The target is rabphilin-3A.

Target sequence: GSEANSYDSDQATTLGALEFSLLYDQDNSNLQCTIIRAKGLKPMDSNGLADPYVKLHLLPGASKSNKLRTKTLRNTRNPVWNETLQYHGITEEDMQRKTLRISVCDEDKFGHNEFIGETRFSLKKLKANQRKNFNICLERVI

Starting binder: MTIEELLEAGEYEVDLWVLHYEDRGMPLEKSVLKAVEKVVRSFAKENGMSKKLERRLLRESLRQTRKNWFKN

Folding the sequences together gives this model.
Amino acid sequence: GSEANSYDSDQATTLGALEFSLLYDQDNSNLQCTIIRAKGLKPMDSNGLADPYVKLHLLPGASKSNKLRTKTLRNTRNPVWNETLQYHGITEEDMQRKTLRISVCDEDKFGHNEFIGETRFSLKKLKANQRKNFNICLERVI
Amino acid sequence: MTIEELLEAGEYEVDLWVLHYEDRGMPLEKSVLKAVEKVVRSFAKENGMSKKLERRLLRESLRQTRKNWFKN
């Protein structure tokens, strides 16, 4: 649903919104993360443009796990990736213990990354073999 | 509680800070060390440790992290 937990009328979507879906294919131990699009991404430089991409990490163990990312789309605050990223070898124990962190970053011309926002989802809340759709406001939790 | 047990219990939080620093362009090796420092200092504060004990805990945690991470 489109009604995420909102706080009040001053809740700004200043960082942007992200649409994605998750599917845990239990028989193949495969976590599919489809990164659909973002809307209204906050520009991180003075010219009002962004070159956004999305990174995925599984927590804990992020430094030792596969690091997945989408391609970078240029000059847009409303990127449409429609890109499915897959984690292989994900056991039921992993699904019970890990959290998926999805972060949106802006890639600058000098190779520096600018963090735009993130969302996190505890994988134990995902039922096997049932696609779950998300449309959330990006946050800076730390 | 041993240093290993502390670092294991804080693994999620350390990873979160590693990603925070990396998202802002910090190299991975530095990000790991700063993340451990951040988590250890928070633990010391939450447990009311003296500054002397905190510094010792931090030193030992960083030494173990360097050993585990950069040992080869």

All structures and effects on binding described here are computed estimates, not measured results.

## Variant 1

Could Ile3Pro and Glu11Leu in the binder strengthen its hold on the target? Yes, predicted binding improves greatly.

Both lie in the first helix, where position 3 makes no lasting contact before or after. Glu11 rested against target Pro60, whereas Leu11 only grazes it. Elsewhere, binder Trp69 gains contact with target His57 and a hydrogen bond between backbones with target Lys64. The benefit may be indirect, and neither replacement can be credited alone. This variant becomes the reference.

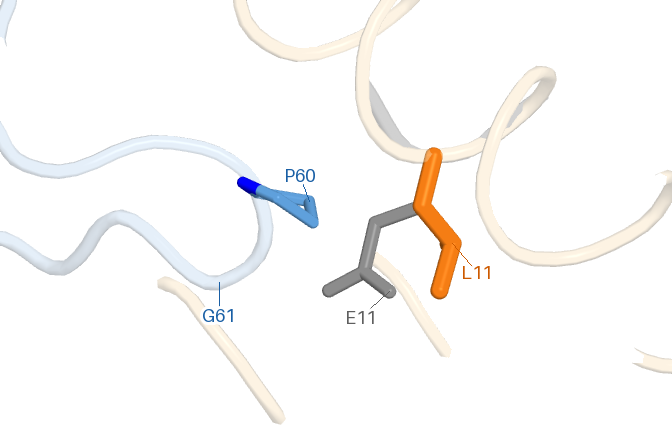
Glu11Leu near target Pro60 and Gly61, with the old side chain gray, the new one orange and the target blue. Only one of the repeated predictions is pictured each time, with dashes for its possible hydrogen bonds; the text follows the consensus of the predictions, so the two can differ.

## Variant 2

Are Trp17Leu and Asp23Phe favourable or unfavourable? Strongly unfavourable, by prediction.

In the first helix, Trp17 lay against target Ile142, while Asp23 formed salt bridges with target Lys55 and Arg101 and touched Phe115. The variant has no reliable placement on the target. Leucine offers less surface than tryptophan, and phenylalanine cannot pair with positive charges, so either could be responsible.

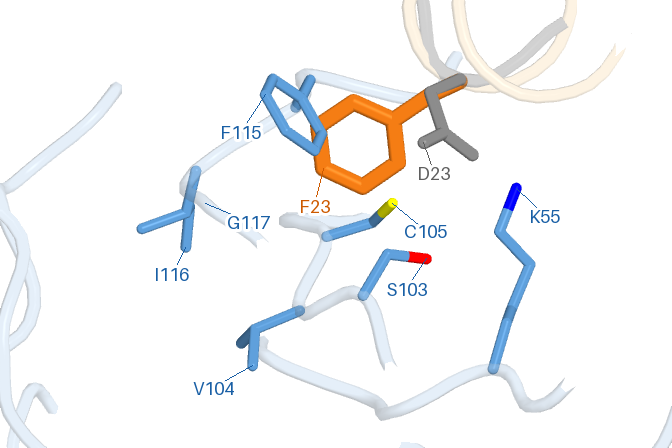
Asp23Phe, overlaid on the reference pose, near target Lys55, Ser103 and Phe115.

## Variant 3

What happens when the binder carries Leu11Pro and Glu22Ile? Binding probably deteriorates sharply.

Leu11 only brushed target Pro60 and Glu22 had no regular partner, yet no convincing complex emerges. Proline lacks the backbone hydrogen that helical bonding needs, so it may disturb the first helix.

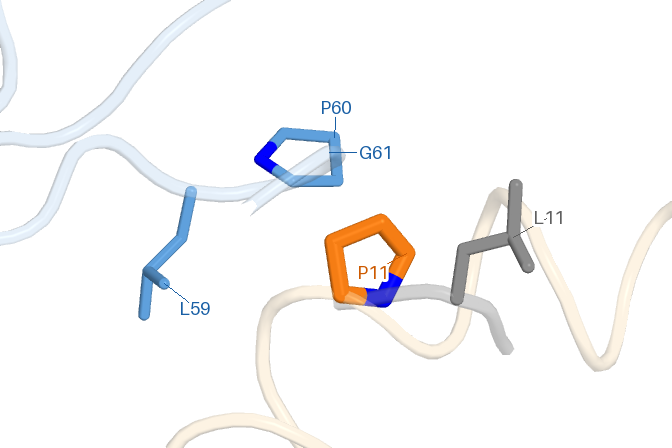
Leu11Pro, overlaid on the reference pose, beside target Leu59, Pro60 and Gly61.

## Variant 4

Could Leu11Glu and Leu28Ile boost binding? No, they likely reduce it greatly.

The restored Glu11 leans on target Pro60 again, but position 28, in a binder loop, loses its contact with target Lys64. Binder Tyr12 also leaves target Thr99, and binder Trp69 leaves target His57 and Ala62. Closer contact with Pro60 apparently does not make up for these losses.

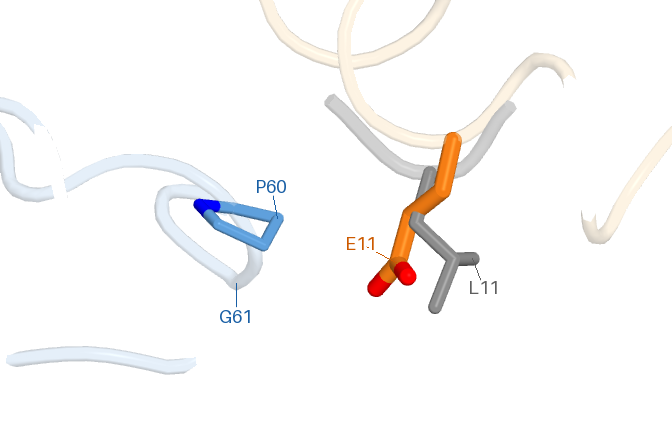
Leu11Glu beside target Pro60 and Gly61.

## Variant 5

Do Asp23Ser and Gly25Pro help or hinder? They are predicted to hinder badly, leaving the binder's placement uncertain.

Serine lacks the charge that paired Asp23 with target Lys55 and Arg101. Gly25, which skimmed target Asn113 from the loop after the first helix, can adopt backbone angles that proline cannot. Lost charge and a distorted loop are both plausible causes.

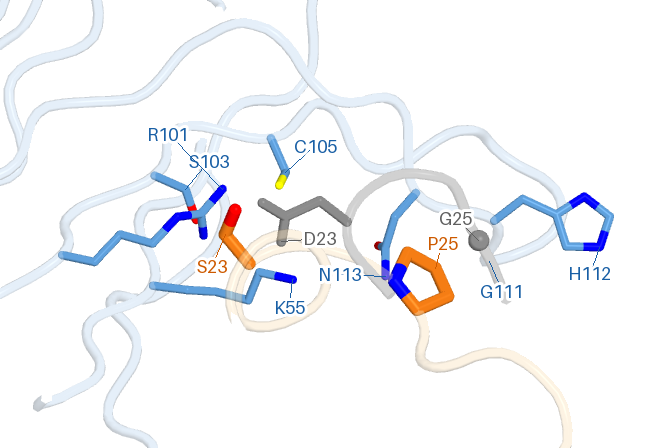
Asp23Ser and Gly25Pro, overlaid on the reference pose, near target Lys55, Arg101 and Asn113.

## Variant 6

How does binding respond to His20Ile and Asn68Gln? It probably falls steeply.

His20 in the first helix lay against target Ile142, and Asn68 in the third lightly touched target Ala62 and Ser63. No dependable pose remains. Isoleucine might seem a natural partner for Ile142, but its branched shape may fit less well than a flat ring, or glutamine's extra length may interfere.

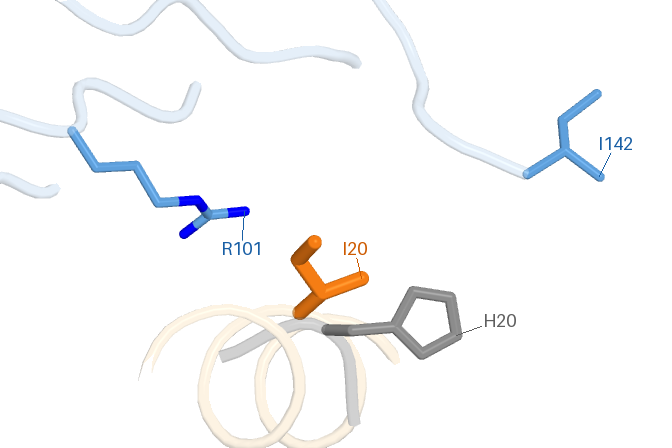
His20Ile near target Arg101 and Ile142.

## Variant 7

Could Leu11Phe and Glu22Met tighten binding? No, it is expected to weaken.

The binder settles in a different pose. Position 11 loses its light touch on target Pro60, and Met22, like the glutamate before it, finds no steady partner. The added hydrophobic surface goes unused, though these contacts do not explain the move.

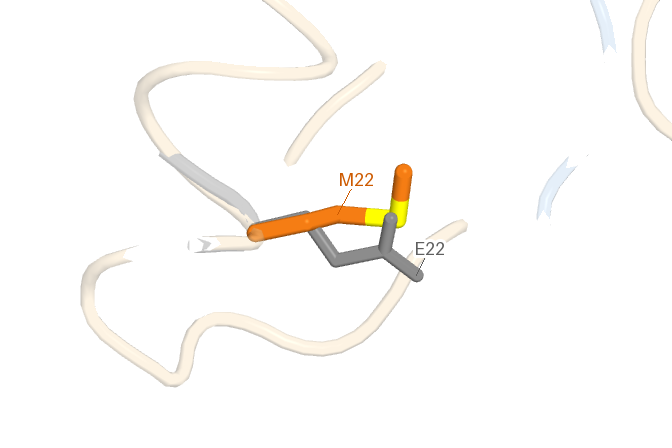
Glu22Met, with the old binder overlaid on the new pose and no target residue close enough to draw.

## Variant 8

Are Leu11Ile and Leu16Ile favourable or unfavourable? The prediction is strongly unfavourable.

The pose shifts, with Ile11 and binder Asp15 settling against target Pro60, and Ile11 also reaching Gly61. However, Ile16 loses the contacts leucine made with target Leu59 and Arg120. Binder Tyr12 lets go of target Leu59 and Thr99 and loses its hydrogen bond to Arg120. Isoleucine branches nearer the backbone than leucine, which suggests that shape matters here as well as hydrophobicity.

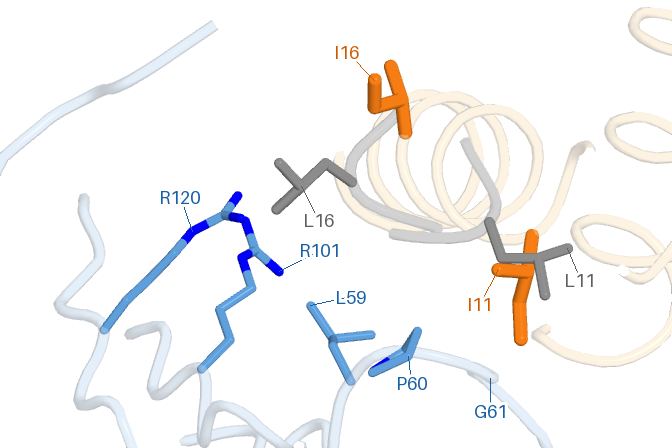
Leu16Ile and Leu11Ile near target Leu59, Pro60 and Arg120.

## Variant 9

What follows from Leu11Phe and Gln64Lys in the binder? Binding probably deteriorates severely, and no pose is trustworthy.

Leu11 had only grazed target Pro60, and Gln64 in the third helix had no persistent contact, so lost contacts explain little. An extra positive charge might be unwelcome near this lysine-rich target surface.

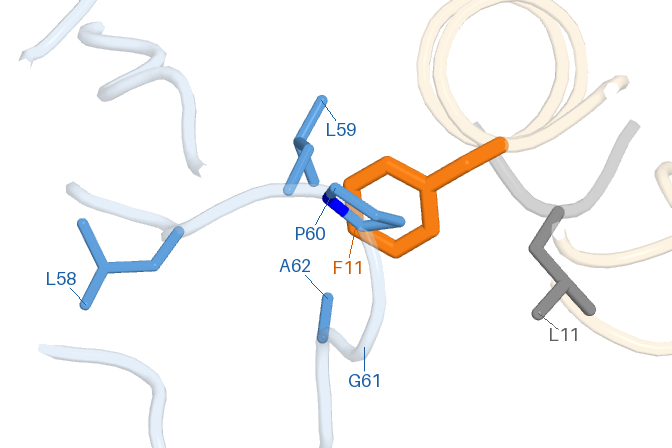
Leu11Phe, overlaid on the reference pose, near target Leu59, Pro60 and Ala62.

## Variant 10

Could Leu16Tyr and Asp23Asn improve binding? No, the model expects a large decline and cannot place the binder reliably.

Tyrosine may be too bulky where Leu16 fitted against target Leu59 and Arg120. Asparagine keeps roughly the shape of aspartate, but being neutral, it cannot form salt bridges with target Lys55 and Arg101.

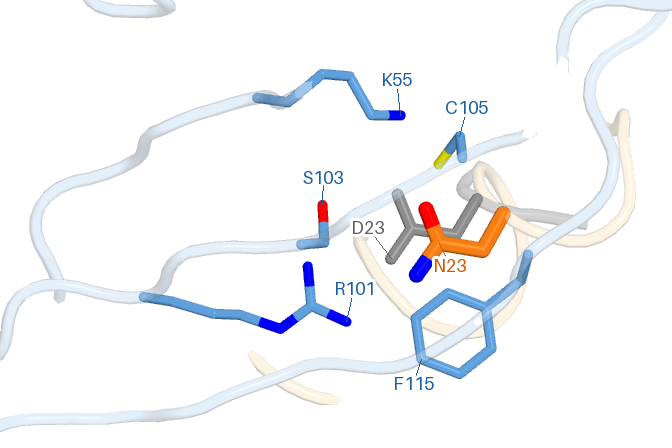
Asp23Asn, overlaid on the reference pose, near target Lys55, Arg101 and Phe115.

## Variant 11

Do Arg24Ser and Leu28Gln work for or against binding? Heavily against it, as modelled.

Arg24, at the end of the first helix, lay against target Phe115, and Leu28 against target Lys64. The variant finds no settled position. Serine is probably too short to cover the aromatic ring, and glutamine may be a poorer match than leucine for lysine's hydrocarbon stem.

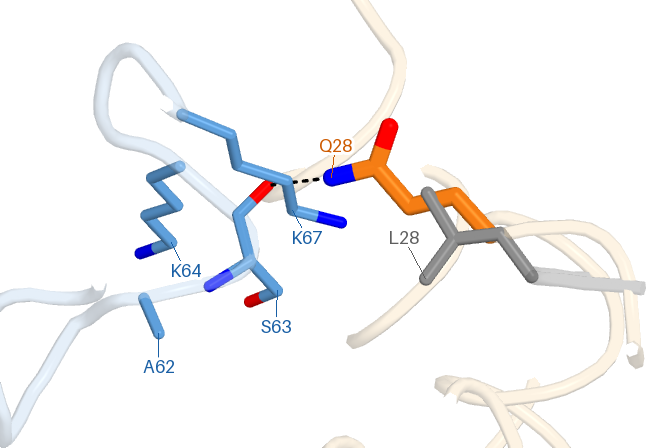
Leu28Gln near target Ser63, Lys64 and Lys67.

## Variant 12

What happens with Asp15Ser and Leu19Phe? Binding probably drops sharply, with no credible pose.

Both sit on the first helix's binding face. Asp15 touched target Leu59 and hydrogen-bonded to the backbone of Gly61 and Ala62, while Leu19 nestled among target His57, Leu59 and Arg101. Serine may not reach that backbone, and phenylalanine may crowd the space leucine filled.

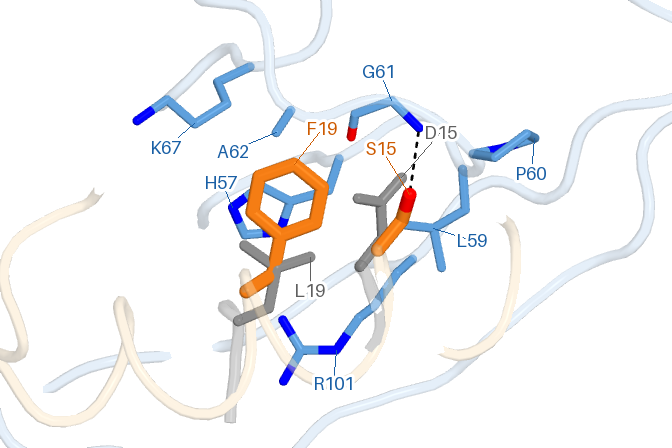
Leu19Phe and Asp15Ser near target His57, Leu59, Gly61, Ala62 and Arg101.

## Variant 13

Could Leu11Ala and Lys30Glu boost binding? No, they likely weaken it greatly.

The binder's placement becomes uncertain, although Leu11 hardly met target Pro60 and Lys30, in the second helix, had no steady target contact. The interface offers no clear explanation, but shrinking one side chain and reversing another's charge could affect the binder's own fold.

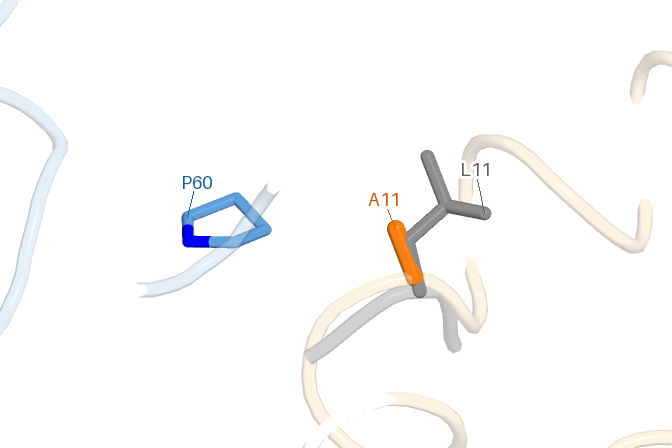
Leu11Ala beside target Pro60.

## Variant 14

Are Leu16Ala and Leu28Tyr favourable or unfavourable? Very unfavourable, according to the prediction.

Ala16 no longer reaches target Leu59 or Arg120, and Tyr28 rests on target Lys67 instead of Lys64. In the shifted pose, binder Leu11 and Asp15 meet target Pro60, and binder Glu22 hydrogen-bonds to target His57. Binder Tyr12, however, loses target Leu59, Thr99 and Arg120, just as in variant 8. This suggests that Leu16 helps seat the helix so that Tyr12 can engage.

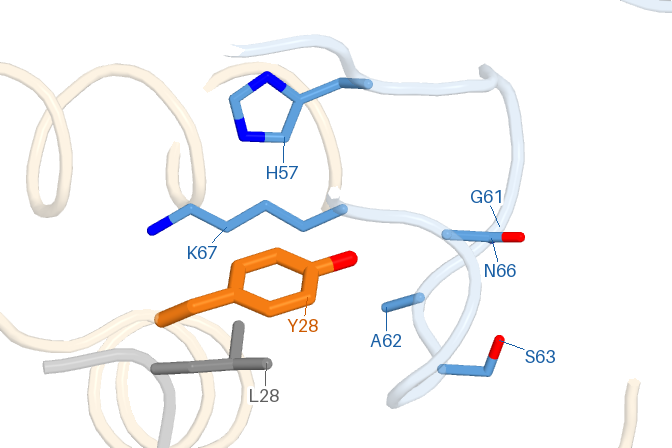
Leu28Tyr near target Ser63 and Lys67, with the old binder overlaid on the new pose.

## Variant 15

How does the binder fare with Asp23Asn and Trp69Tyr? Its binding probably deteriorates greatly, and no firm pose is found.

Position 23 again loses the charge that matched target Lys55 and Arg101. In the third helix, Trp69 spanned target His57, Ala62 and Ser63, with a backbone hydrogen bond to Lys64. Tyrosine's smaller ring may cover that patch less well, but its effect cannot be separated from the lost charge.

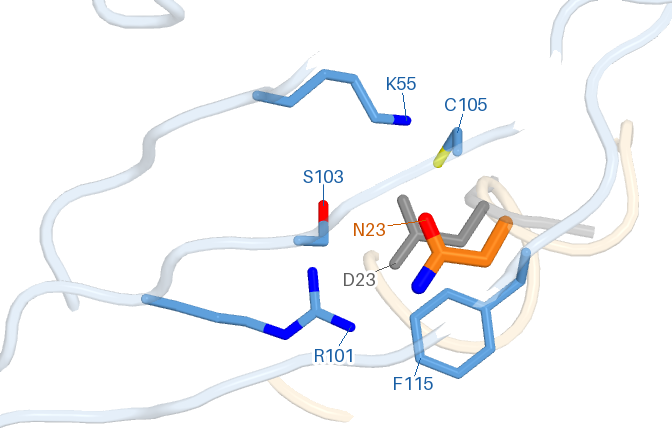
Asp23Asn, overlaid on the reference pose, near target Lys55, Arg101 and Ser103.

## Variant 16

Could Leu11Phe and Ser31Thr boost binding? Yes, they likely do.

Phe11 only grazes target Pro60, as leucine did, and position 31 in the second helix still has no steady contact. Elsewhere, binder Glu22 gains salt bridges with target Lys55 and Lys67, and binder Asp23 gains a hydrogen bond to target Ser103. Binder Leu28 loses its contact with target Lys64, and binder Trp69 its backbone bond to that residue.

The new polar contacts may outweigh those losses. Since Leu11Phe also appeared in two poorer variants, its value may depend on the accompanying replacement. This variant becomes the reference.

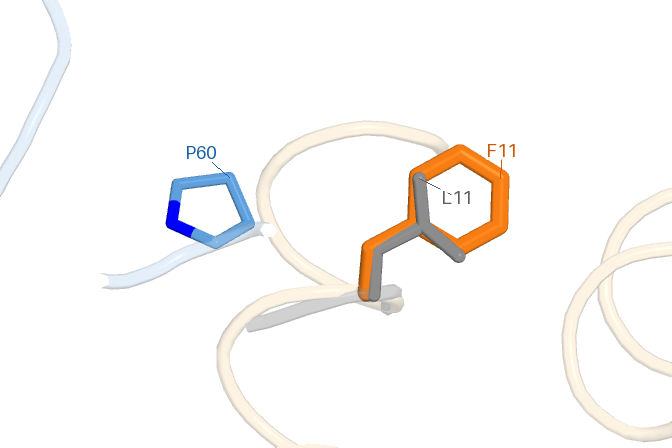
Leu11Phe beside target Pro60.

## Variant 17

Do Trp17Tyr and Leu19Gln help or hurt? They are predicted to hurt badly, leaving no reliable pose.

Tyrosine offers target Ile142 a smaller ring than Trp17 did. Glutamine puts a polar amide where Leu19 fitted among target His57, Leu59 and Arg101. Together with variant 12, this hints that position 19 needs a hydrophobic side chain of moderate size.

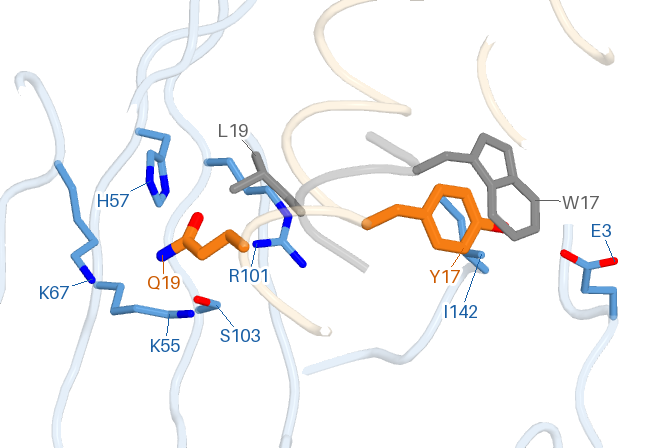
Leu19Gln and Trp17Tyr, overlaid on the reference pose, near target His57, Arg101 and Ile142.

## What the target asks of a binder

The best design is variant 16, which carries Ile3Pro, Glu11Phe and Ser31Thr and is predicted to bind far better than the start.

Final binder: MTPEELLEAGFYEVDLWVLHYEDRGMPLEKTVLKAVEKVVRSFAKENGMSKKLERRLLRESLRQTRKNWFKN

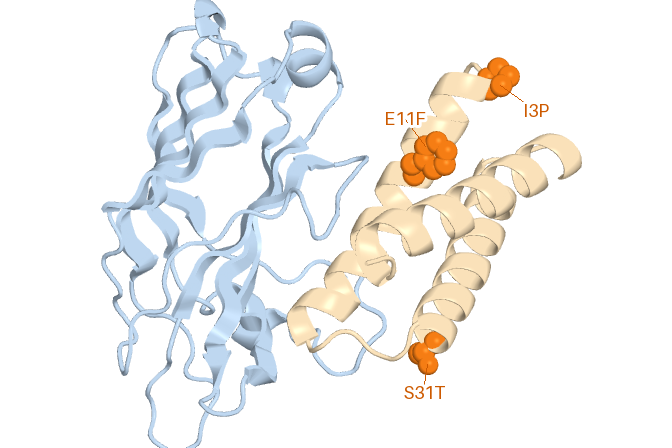
The final complex, with the target pale blue, the binder pale orange and side chains that differ from the start as orange spheres.

All three replacements make little or no target contact, so they probably act indirectly. Replacements always came in pairs, which makes each preference below an inference.

The predictions favour a first helix with Tyr12, Leu16 and Leu19 gathered around target Leu59. Tyr12 also meets target Thr99 and hydrogen-bonds to Arg120, while Leu19 reaches target His57 and Arg101. The rings of Trp17 and His20 cover target Ile142, and the long Arg24 lies on target Phe115.

They also favour acidic side chains along this helix. Asp23 pairs with target Lys55 and Arg101, Glu22 with target Lys55 and Lys67, and Glu8 with target Arg97, while Asp15 hydrogen-bonds to the backbone of target Gly61 and Ala62. From the third helix, polar Asn68 and bulky Trp69 hold the target loop from Ala62 to Lys64, with Trp69 also touching target His57.

The predictions argue against removing the charge at binder position 23, reshaping the leucines at 16 and 19, shrinking either tryptophan, placing proline at 11 or 25, and gaining contact with target Pro60 at the expense of Tyr12's hold.